Student: The target is cell division protein ZapA, from the FCB group.

Target sequence: MSESPVVRVQIFGAEYQIASHTDAEHTREVARYIDRKMREVANNLSLRSVSKIAVLTAVNLADELFKAQNAGQKMKQMANEKAKKLAQSVDQPVGD

Starting antibody Fv, with heavy (HC) and light (LC) chains each numbered sequentially: VH: QVQLVQSGAEVKKPGASVKVSCKASGYTFTDLAMEWVRQAPRQGLEWMGEILLWDGKLRLNQKFKDRVTMTRDTSTSTVYMELSSLRSEDTAVYYCARFSDGEPDEYWGQGTLVTVSS VL: DIVMTQTPLSLSVTPGQPASISCRSSQSLLAAYDGDRLYWYLHKPGQPPQLLIYEVSNRASGVPDRFSGSGSGTDFTLKISRVEAEDVGVYYCMQAKQVPLTFGGGTKVEIK

The predicted pose of the binder on its target:
Amino acid sequence: MSESPVVRVQIFGAEYQIASHTDAEHTREVARYIDRKMREVANNLSLRSVSKIAVLTAVNLADELFKAQNAGQKMKQMANEKAKKLAQSVDQPVGD
Amino acid sequence: QVQLVQSGAEVKKPGASVKVSCKASGYTFTDLAMEWVRQAPRQGLEWMGEILLWDGKLRLNQKFKDRVTMTRDTSTSTVYMELSSLRSEDTAVYYCARFSDGEPDEYWGQGTLVTVSS
Amino acid sequence: DIVMTQTPLSLSVTPGQPASISCRSSQSLLAAYDGDRLYWYLHKPGQPPQLLIYEVSNRASGVPDRFSGSGSGTDFTLKISRVEAEDVGVYYCMQAKQVPLTFGGGTKVEIK
Repeated sequence: MSESPVVRVQIFGAEYQIASHTDAEHTREVARYIDRKMREVANNLSLRSVSKIAVLTAVNLADELFKAQNAGQKMKQMANEKAKKLAQSVDQPVGD
Repeated sequence: QVQLVQSGAEVKKPGASVKVSCKASGYTFTDLAMEWVRQAPRQGLEWMGEILLWDGKLRLNQKFKDRVTMTRDTSTSTVYMELSSLRSEDTAVYYCARFSDGEPDEYWGQGTLVTVSS
Repeated sequence: DIVMTQTPLSLSVTPGQPASISCRSSQSLLAAYDGDRLYWYLHKPGQPPQLLIYEVSNRASGVPDRFSGSGSGTDFTLKISRVEAEDVGVYYCMQAKQVPLTFGGGTKVEIK
């Protein structure tokens, strides 16, 4: 018998049922993380409507995601350039 | 249609407490904070604090932190503000309000006059 | 606390003439992703306060376009292009950037 697991979570005072493909604990961790971030945004920006808090939290998370993606690409690019420079110095012919 | 209806005027003696109610209708009660603002005679507007209706937590003006509490009853969509240890300078009109948080609509209760006299 | 200073304390205006009210905050009201957290209210005798302008320059529902707001950071202005009798009352600015929320001291507008 195969069922789509559903995880009940609390996010910012409301209950949601979220489909979890295989990892209920990961889903709970995501919910706790989002709840914490929403509370931080609500307090840091003195916001007073749930919908605005949710939107601005999503903006903050997207910004963090893009920065993390950019940092990863930059590190990969720097590693590739270092490897390319090393390969070029090995190919240099030794003088006669 | 959004309405905020407050309880009626109160006359209190110094040292007493007052509890003002604010009943909301016409919107989802738990989506927004509820604000309390007062105005003493010949004075400006003074923000007292707010209750976050989704979790019941308070953000209070430090001036009132020891004397004010706010509670909510989600089943009746009603907020209560209680001010204790009343003094004559607490004579004021007390308003509940749902402030705009970046939208064009804002709603205020009609005001509740609280008079503190011996 | 963020202190909100309004000038002038009162205005006496000939009907049909413009009026301008200044509000200065002790700290920047700039929000990270939103416009500055500055609001304007009109308080008429016998009525609760009425929101006129939210987030510096956006008119609230039902507010006539003779009301306009401008400014940024710490300096903000409310303008009434043609004052009418119904505009009489006390005008307040308010900041919602941080707790406690604070109002300016008010500007009384009268018709002469």

Every structure and every change in binding here is a prediction, not a measurement.

Does predicted binding rise after the first trial, HC Glu35Tyr/LC Arg37Val?

Tutor: No, it falls. In the starting design, HC Glu35 forms a salt bridge with target Arg48, while LC Arg37 sits near the similarly charged target Lys52. The variant cannot be placed reliably. Losing the bridge may outweigh any relief from repulsion, but the two swaps aren't separated.

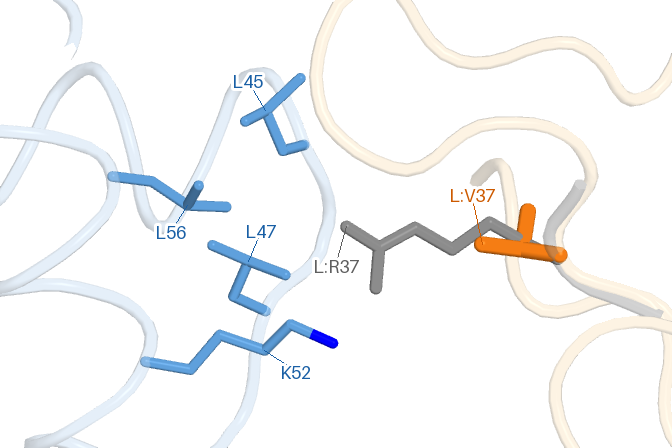
LC Arg37Val overlaid on the earlier pose near target Leu45, Leu47, Lys52 and Leu56, with the old side chain gray, the new one orange and the target blue. Dashes in these pictures mark polar contacts in a single prediction; the text follows the consensus of the predictions, so the two can differ.

Student: Any predicted binding penalty from HC Thr30Val?

Tutor: None, and no bonus either. Threonine and valine both just graze target Val50, so the hydroxyl seems to matter little. The starting design remains the current lead.

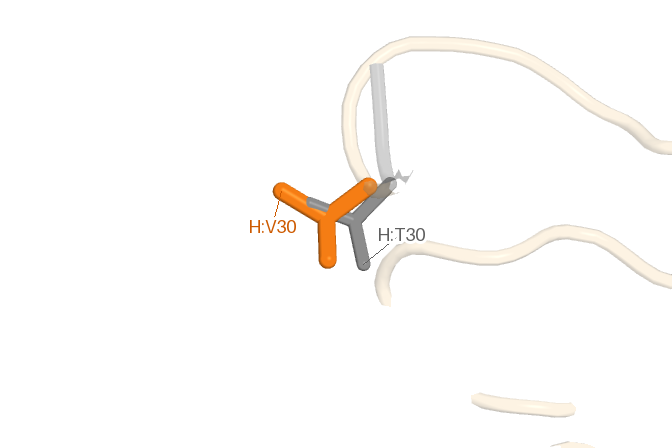
HC Thr30Val, with no target residue near enough to draw.

Student: Would HC Asp101Asn/LC Arg37Thr disrupt binding?

Tutor: Yes, modelled binding is disrupted. HC Asp101 makes a salt bridge with target Arg48 and hydrogen bonds to the target backbone at Arg48 and Ser49. Asparagine has a similar shape but no charge, a plausible cost, though the variant's pose is uncertain and the LC swap may contribute.

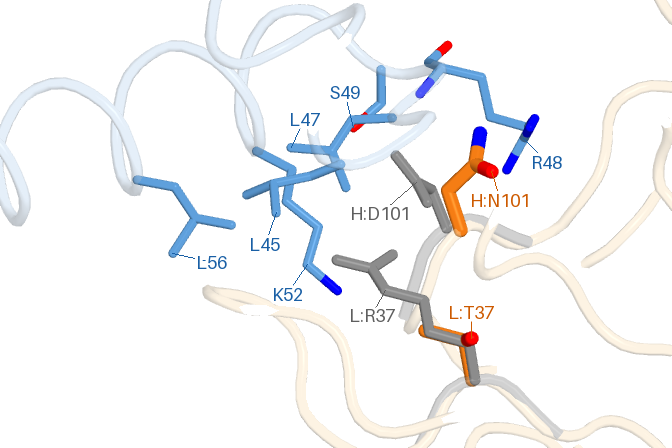
HC Asp101Asn/LC Arg37Thr overlaid on the earlier pose, near target Arg48, Ser49 and Lys52.

Student: Does binding rise after LC Asp34Leu?

Tutor: Yes, it is predicted to rise. The aspartate in CDR-L1 pairs with target Lys52; leucine gives up that salt bridge and rests against target Leu45, Leu47 and Leu56. Covering this hydrophobic patch is apparently worth more than the charge pair. LC Arg37 also gains a hydrogen bond to the backbone of target Leu45. This becomes the current lead.

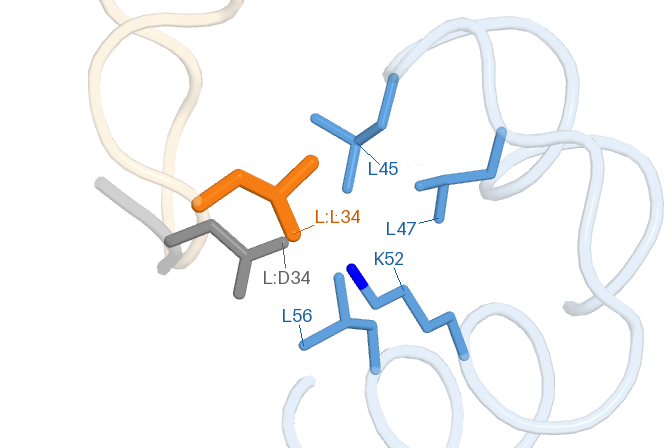
LC Asp34Leu beside target Leu45, Leu47, Lys52 and Leu56.

Student: Any penalty from HC Asp31Glu?

Tutor: None is predicted, nor any bonus. Both residues bond to target Val50 backbone to backbone, which a longer side chain needn't affect. The swap isn't kept.

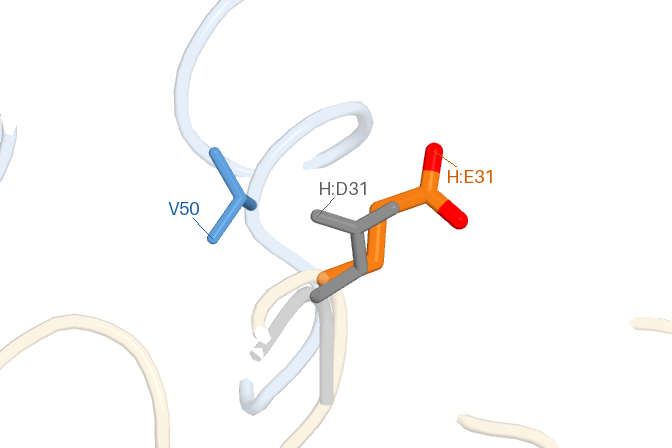
HC Asp31Glu beside target Val50.

Student: Would LC Leu34Gly disrupt binding to the target?

Tutor: Yes, computed binding weakens. Glycine has no side chain to cover the target's leucine patch and makes no lasting contact. Neighboring LC Tyr33 picks up target Leu47 but loses target Val59 and its hydrogen bond to target Asn60, suggesting that the loop shifts too. Leucine stays.

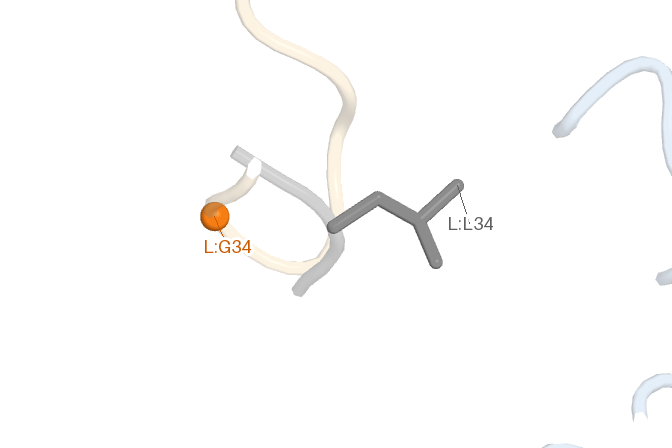
LC Leu34Gly, with the old binder overlaid on the new pose and no target residue near enough to draw.

Student: Tell me whether binding rises after LC Leu34Trp/Arg37Gln.

Tutor: No, it is predicted to fall sharply. In the current lead, LC Leu34 covers the leucine patch and LC Arg37 bonds to the backbone of target Leu45. No trustworthy pose emerges for the variant. Tryptophan may be too bulky, or glutamine too short to keep that bond.

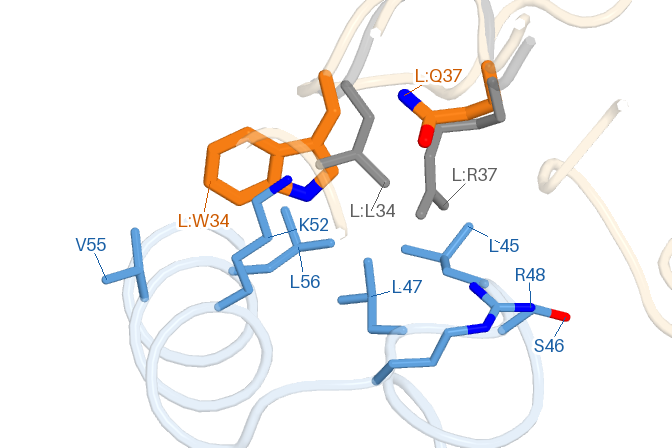
LC Leu34Trp/Arg37Gln near target Leu45, Leu47, Arg48 and Leu56.

Student: Any binding penalty from HC Trp54Phe/LC Leu34Gly?

Tutor: Yes, a large predicted penalty. HC Trp54 lies against target Phe12, Arg48, Val50 and Ile53, a largely hydrophobic surface. The glycine swap costs less alone, so phenylalanine probably adds to the damage. Its smaller ring may cover less, though the new contacts can't be established.

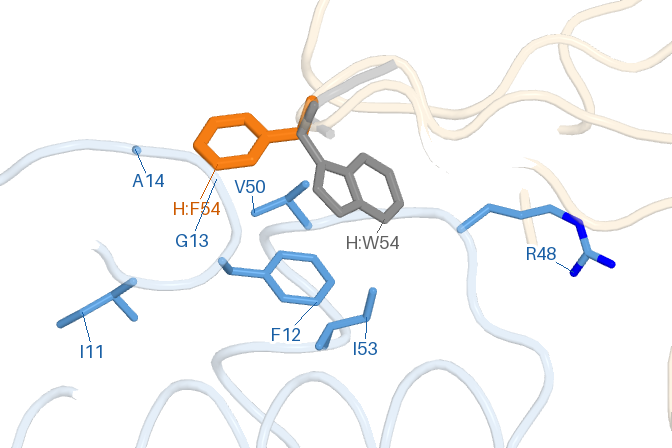
HC Trp54Phe near target Phe12, Arg48, Val50 and Ile53.

Student: Would HC Gly102Leu/LC Ala32Lys disrupt binding?

Tutor: No, it enhances predicted binding. HC Gly102 hardly reaches target Lys52, whereas leucine presses against it, plausibly along lysine's hydrocarbon stem. LC Ala32 only brushes target Leu45, and its replacement sits near target Lys67, an unpromising pairing of like charges. However, LC Tyr33 gains packing and a hydrogen bond with target Asp63.

Meanwhile, HC Asp101 loses its backbone bond to target Lys52, and LC Leu34 eases off target Leu47. Neither swap can take sole credit, and both enter the current lead.

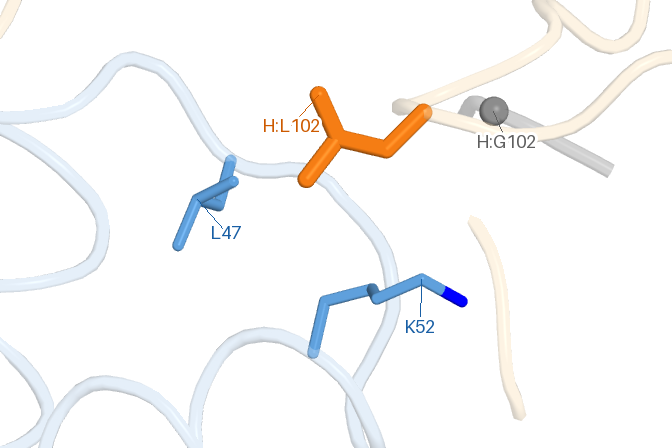
HC Gly102Leu beside target Leu47 and Lys52.

Student: Does binding rise after HC Phe99Ser/LC Leu34Asn?

Tutor: No, computed binding falls steeply. In the current lead, HC Phe99 only skims target Arg48, and LC Leu34 touches the leucine patch lightly. Such faint contacts don't explain so large a drop, and the variant has no dependable pose. Replacing two hydrophobic residues with polar ones might unsettle the loops.

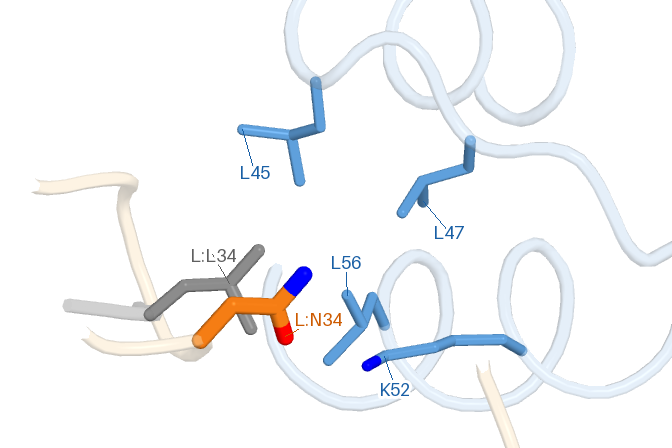
LC Leu34Asn near target Leu45, Leu47, Lys52 and Leu56.

Student: Any binding penalty from HC Leu32Tyr?

Tutor: None; it's a predicted bonus. Both residues rest on target Ser49, and the gains appear nearby: HC Ala33 meets target Arg48, HC Trp54 meets target Ser49, and HC Asp101 regains its backbone bond to target Lys52. The aromatic ring may help seat the surrounding loops. Tyrosine joins the current lead.

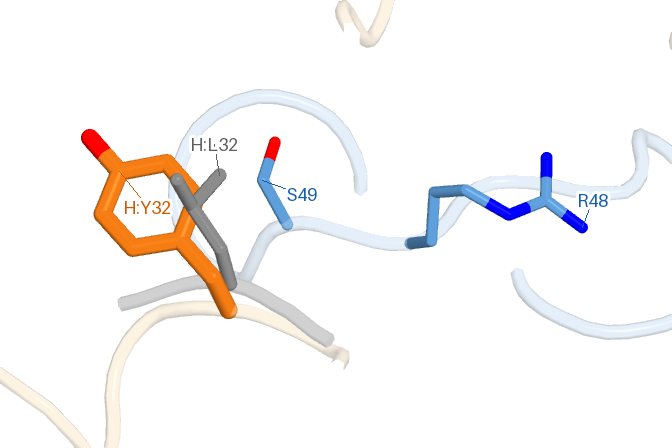
HC Leu32Tyr beside target Arg48 and Ser49.

Student: Would HC Asp101His disrupt binding?

Tutor: Yes, severely, in the prediction. The aspartate nestles among target Leu47, Arg48, Ser49 and Lys52, hydrogen bonding with all but the leucine. Histidine keeps only packing against target Arg48. A compact carboxylate is well suited to accepting bonds from backbone NH groups, and the larger ring probably can't match that geometry.

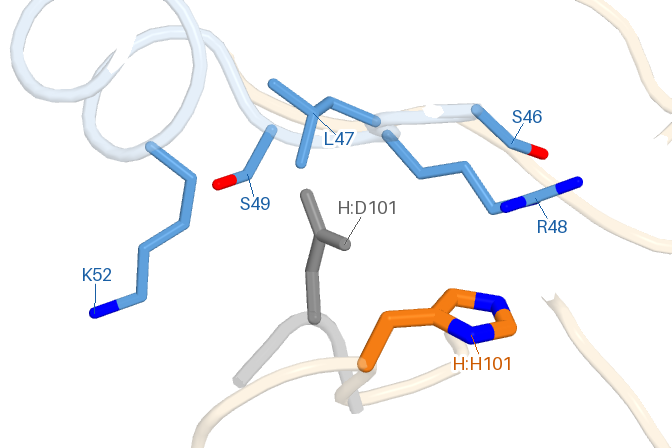
HC Asp101His near target Leu47, Arg48, Ser49 and Lys52.

Student: Tell me whether binding rises after HC Asp101Leu/LC Gln98Asn.

Tutor: No, it is expected to fall a long way. Leucine's side chain cannot make the hydrogen bonds of HC Asp101, while LC Gln98 merely brushes target Ser46. That makes the HC swap the likelier cause, though it isn't isolated and the new pose is unreliable.

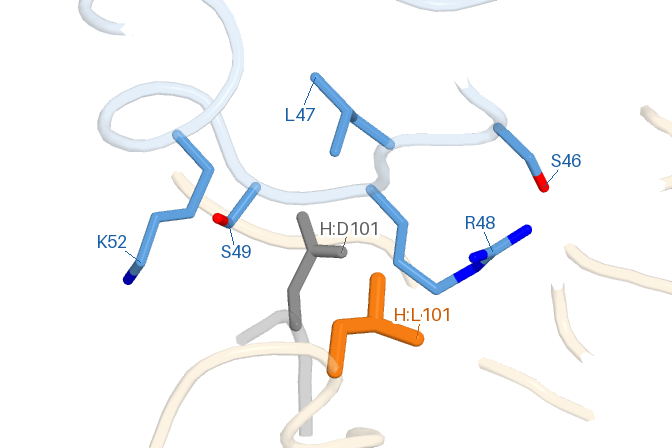
HC Asp101Leu overlaid on the earlier pose, near target Leu47, Arg48, Ser49 and Lys52.

Student: Any penalty from HC Arg59Tyr?

Tutor: Yes, a heavy one in modelled binding. The arginine hydrogen bonds to target Asn43 and to the target backbone at Ala42 and Leu47. Tyrosine holds no stable contact, and HC Asp101 and LC Tyr33 lose some of theirs, despite gains elsewhere. Arginine's reach and hydrogen bond donors seem to outweigh any repulsion from nearby target Arg48.

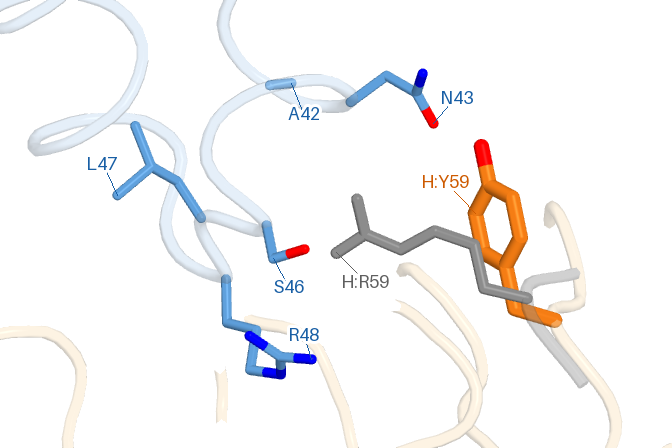
HC Arg59Tyr near target Ala42, Asn43, Leu47 and Arg48.

Student: Would HC Asp31Leu disrupt binding?

Tutor: No, predicted binding looks undisturbed. The backbone bond to target Val50 persists, and leucine adds packing there without a clear benefit. Aspartate, glutamate and leucine fare alike, suggesting that this position works mainly through its backbone. The current lead keeps aspartate.

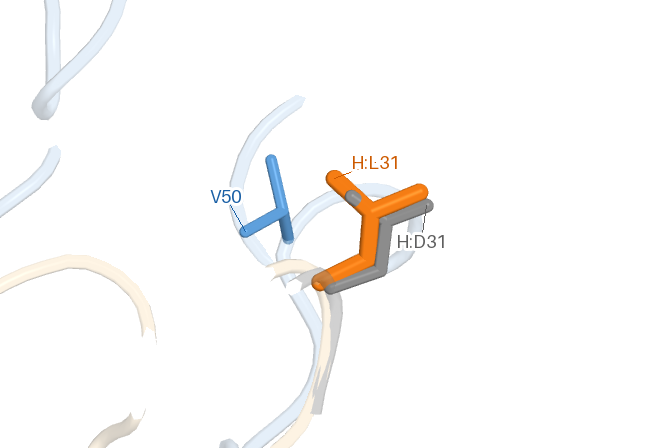
HC Asp31Leu beside target Val50.

Student: Does binding rise after HC Tyr32Leu/LC Val99Ser?

Tutor: No, it falls in the prediction. HC Leu32 still meets target Ser49, but HC Trp54 loses that residue and HC Asp101 loses its backbone bond to target Lys52, undoing gains that come with tyrosine. LC Val99 grazes target Ser46 and Arg48, whereas serine grazes only the former, and LC Leu101 also comes off target Arg48. Either swap could contribute, and neither is kept.

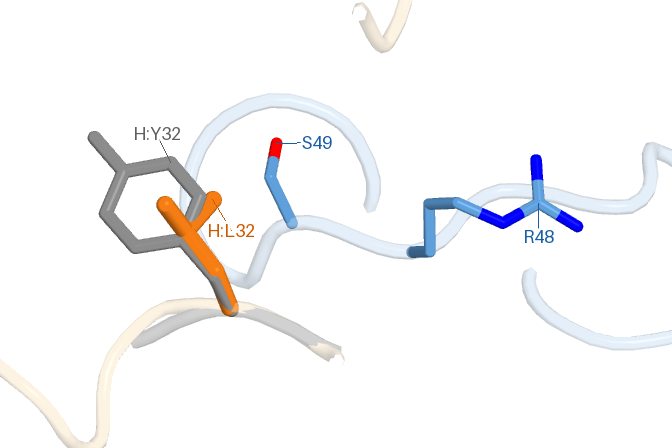
HC Tyr32Leu beside target Arg48 and Ser49.

Student: Which design ranks best overall?

Tutor: The one carrying HC Leu32Tyr/Gly102Leu and LC Ala32Lys/Asp34Leu. It is predicted to bind far better than the start, with moderate confidence in its modelled interface.

Its sequence is: VH: QVQLVQSGAEVKKPGASVKVSCKASGYTFTDYAMEWVRQAPRQGLEWMGEILLWDGKLRLNQKFKDRVTMTRDTSTSTVYMELSSLRSEDTAVYYCARFSDLEPDEYWGQGTLVTVSS VL: DIVMTQTPLSLSVTPGQPASISCRSSQSLLAKYLGDRLYWYLHKPGQPPQLLIYEVSNRASGVPDRFSGSGSGTDFTLKISRVEAEDVGVYYCMQAKQVPLTFGGGTKVEIK

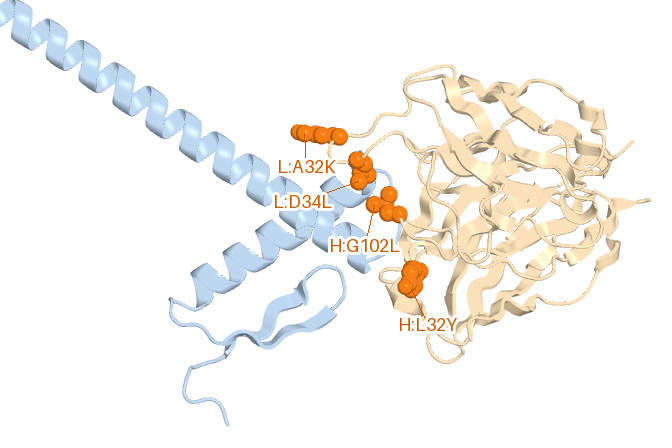
The whole final complex, with the target pale blue, the binder pale orange and the side chains that differ from the start as orange spheres.

Student: What does this target want from a binder?

Tutor: The predictions favor a polar grip on the target loop around Arg48. HC Glu35 and Glu50 offer that arginine negative charges, while a compact aspartate at HC 101 and a long arginine at HC 59 bond to the loop's backbone. HC 31 and 33 add backbone bonds, and HC 31 tolerates varied side chains.

Around that grip, they favor fitted packing: a broad tryptophan at HC 54, tyrosine at HC 32, and leucine at LC 34 facing target Leu56. LC Tyr33 lies along the target helix, bonding to its Asn60 and Asp63. HC Leu102 and LC Lys32 are supported only as a pair.

They disfavor histidine at HC 101, tyrosine at HC 59, and glycine or aspartate at LC 34. Paired swaps also caution against shrinking HC Trp54, removing the charge at HC 35 or 101, or putting tryptophan or asparagine at LC 34.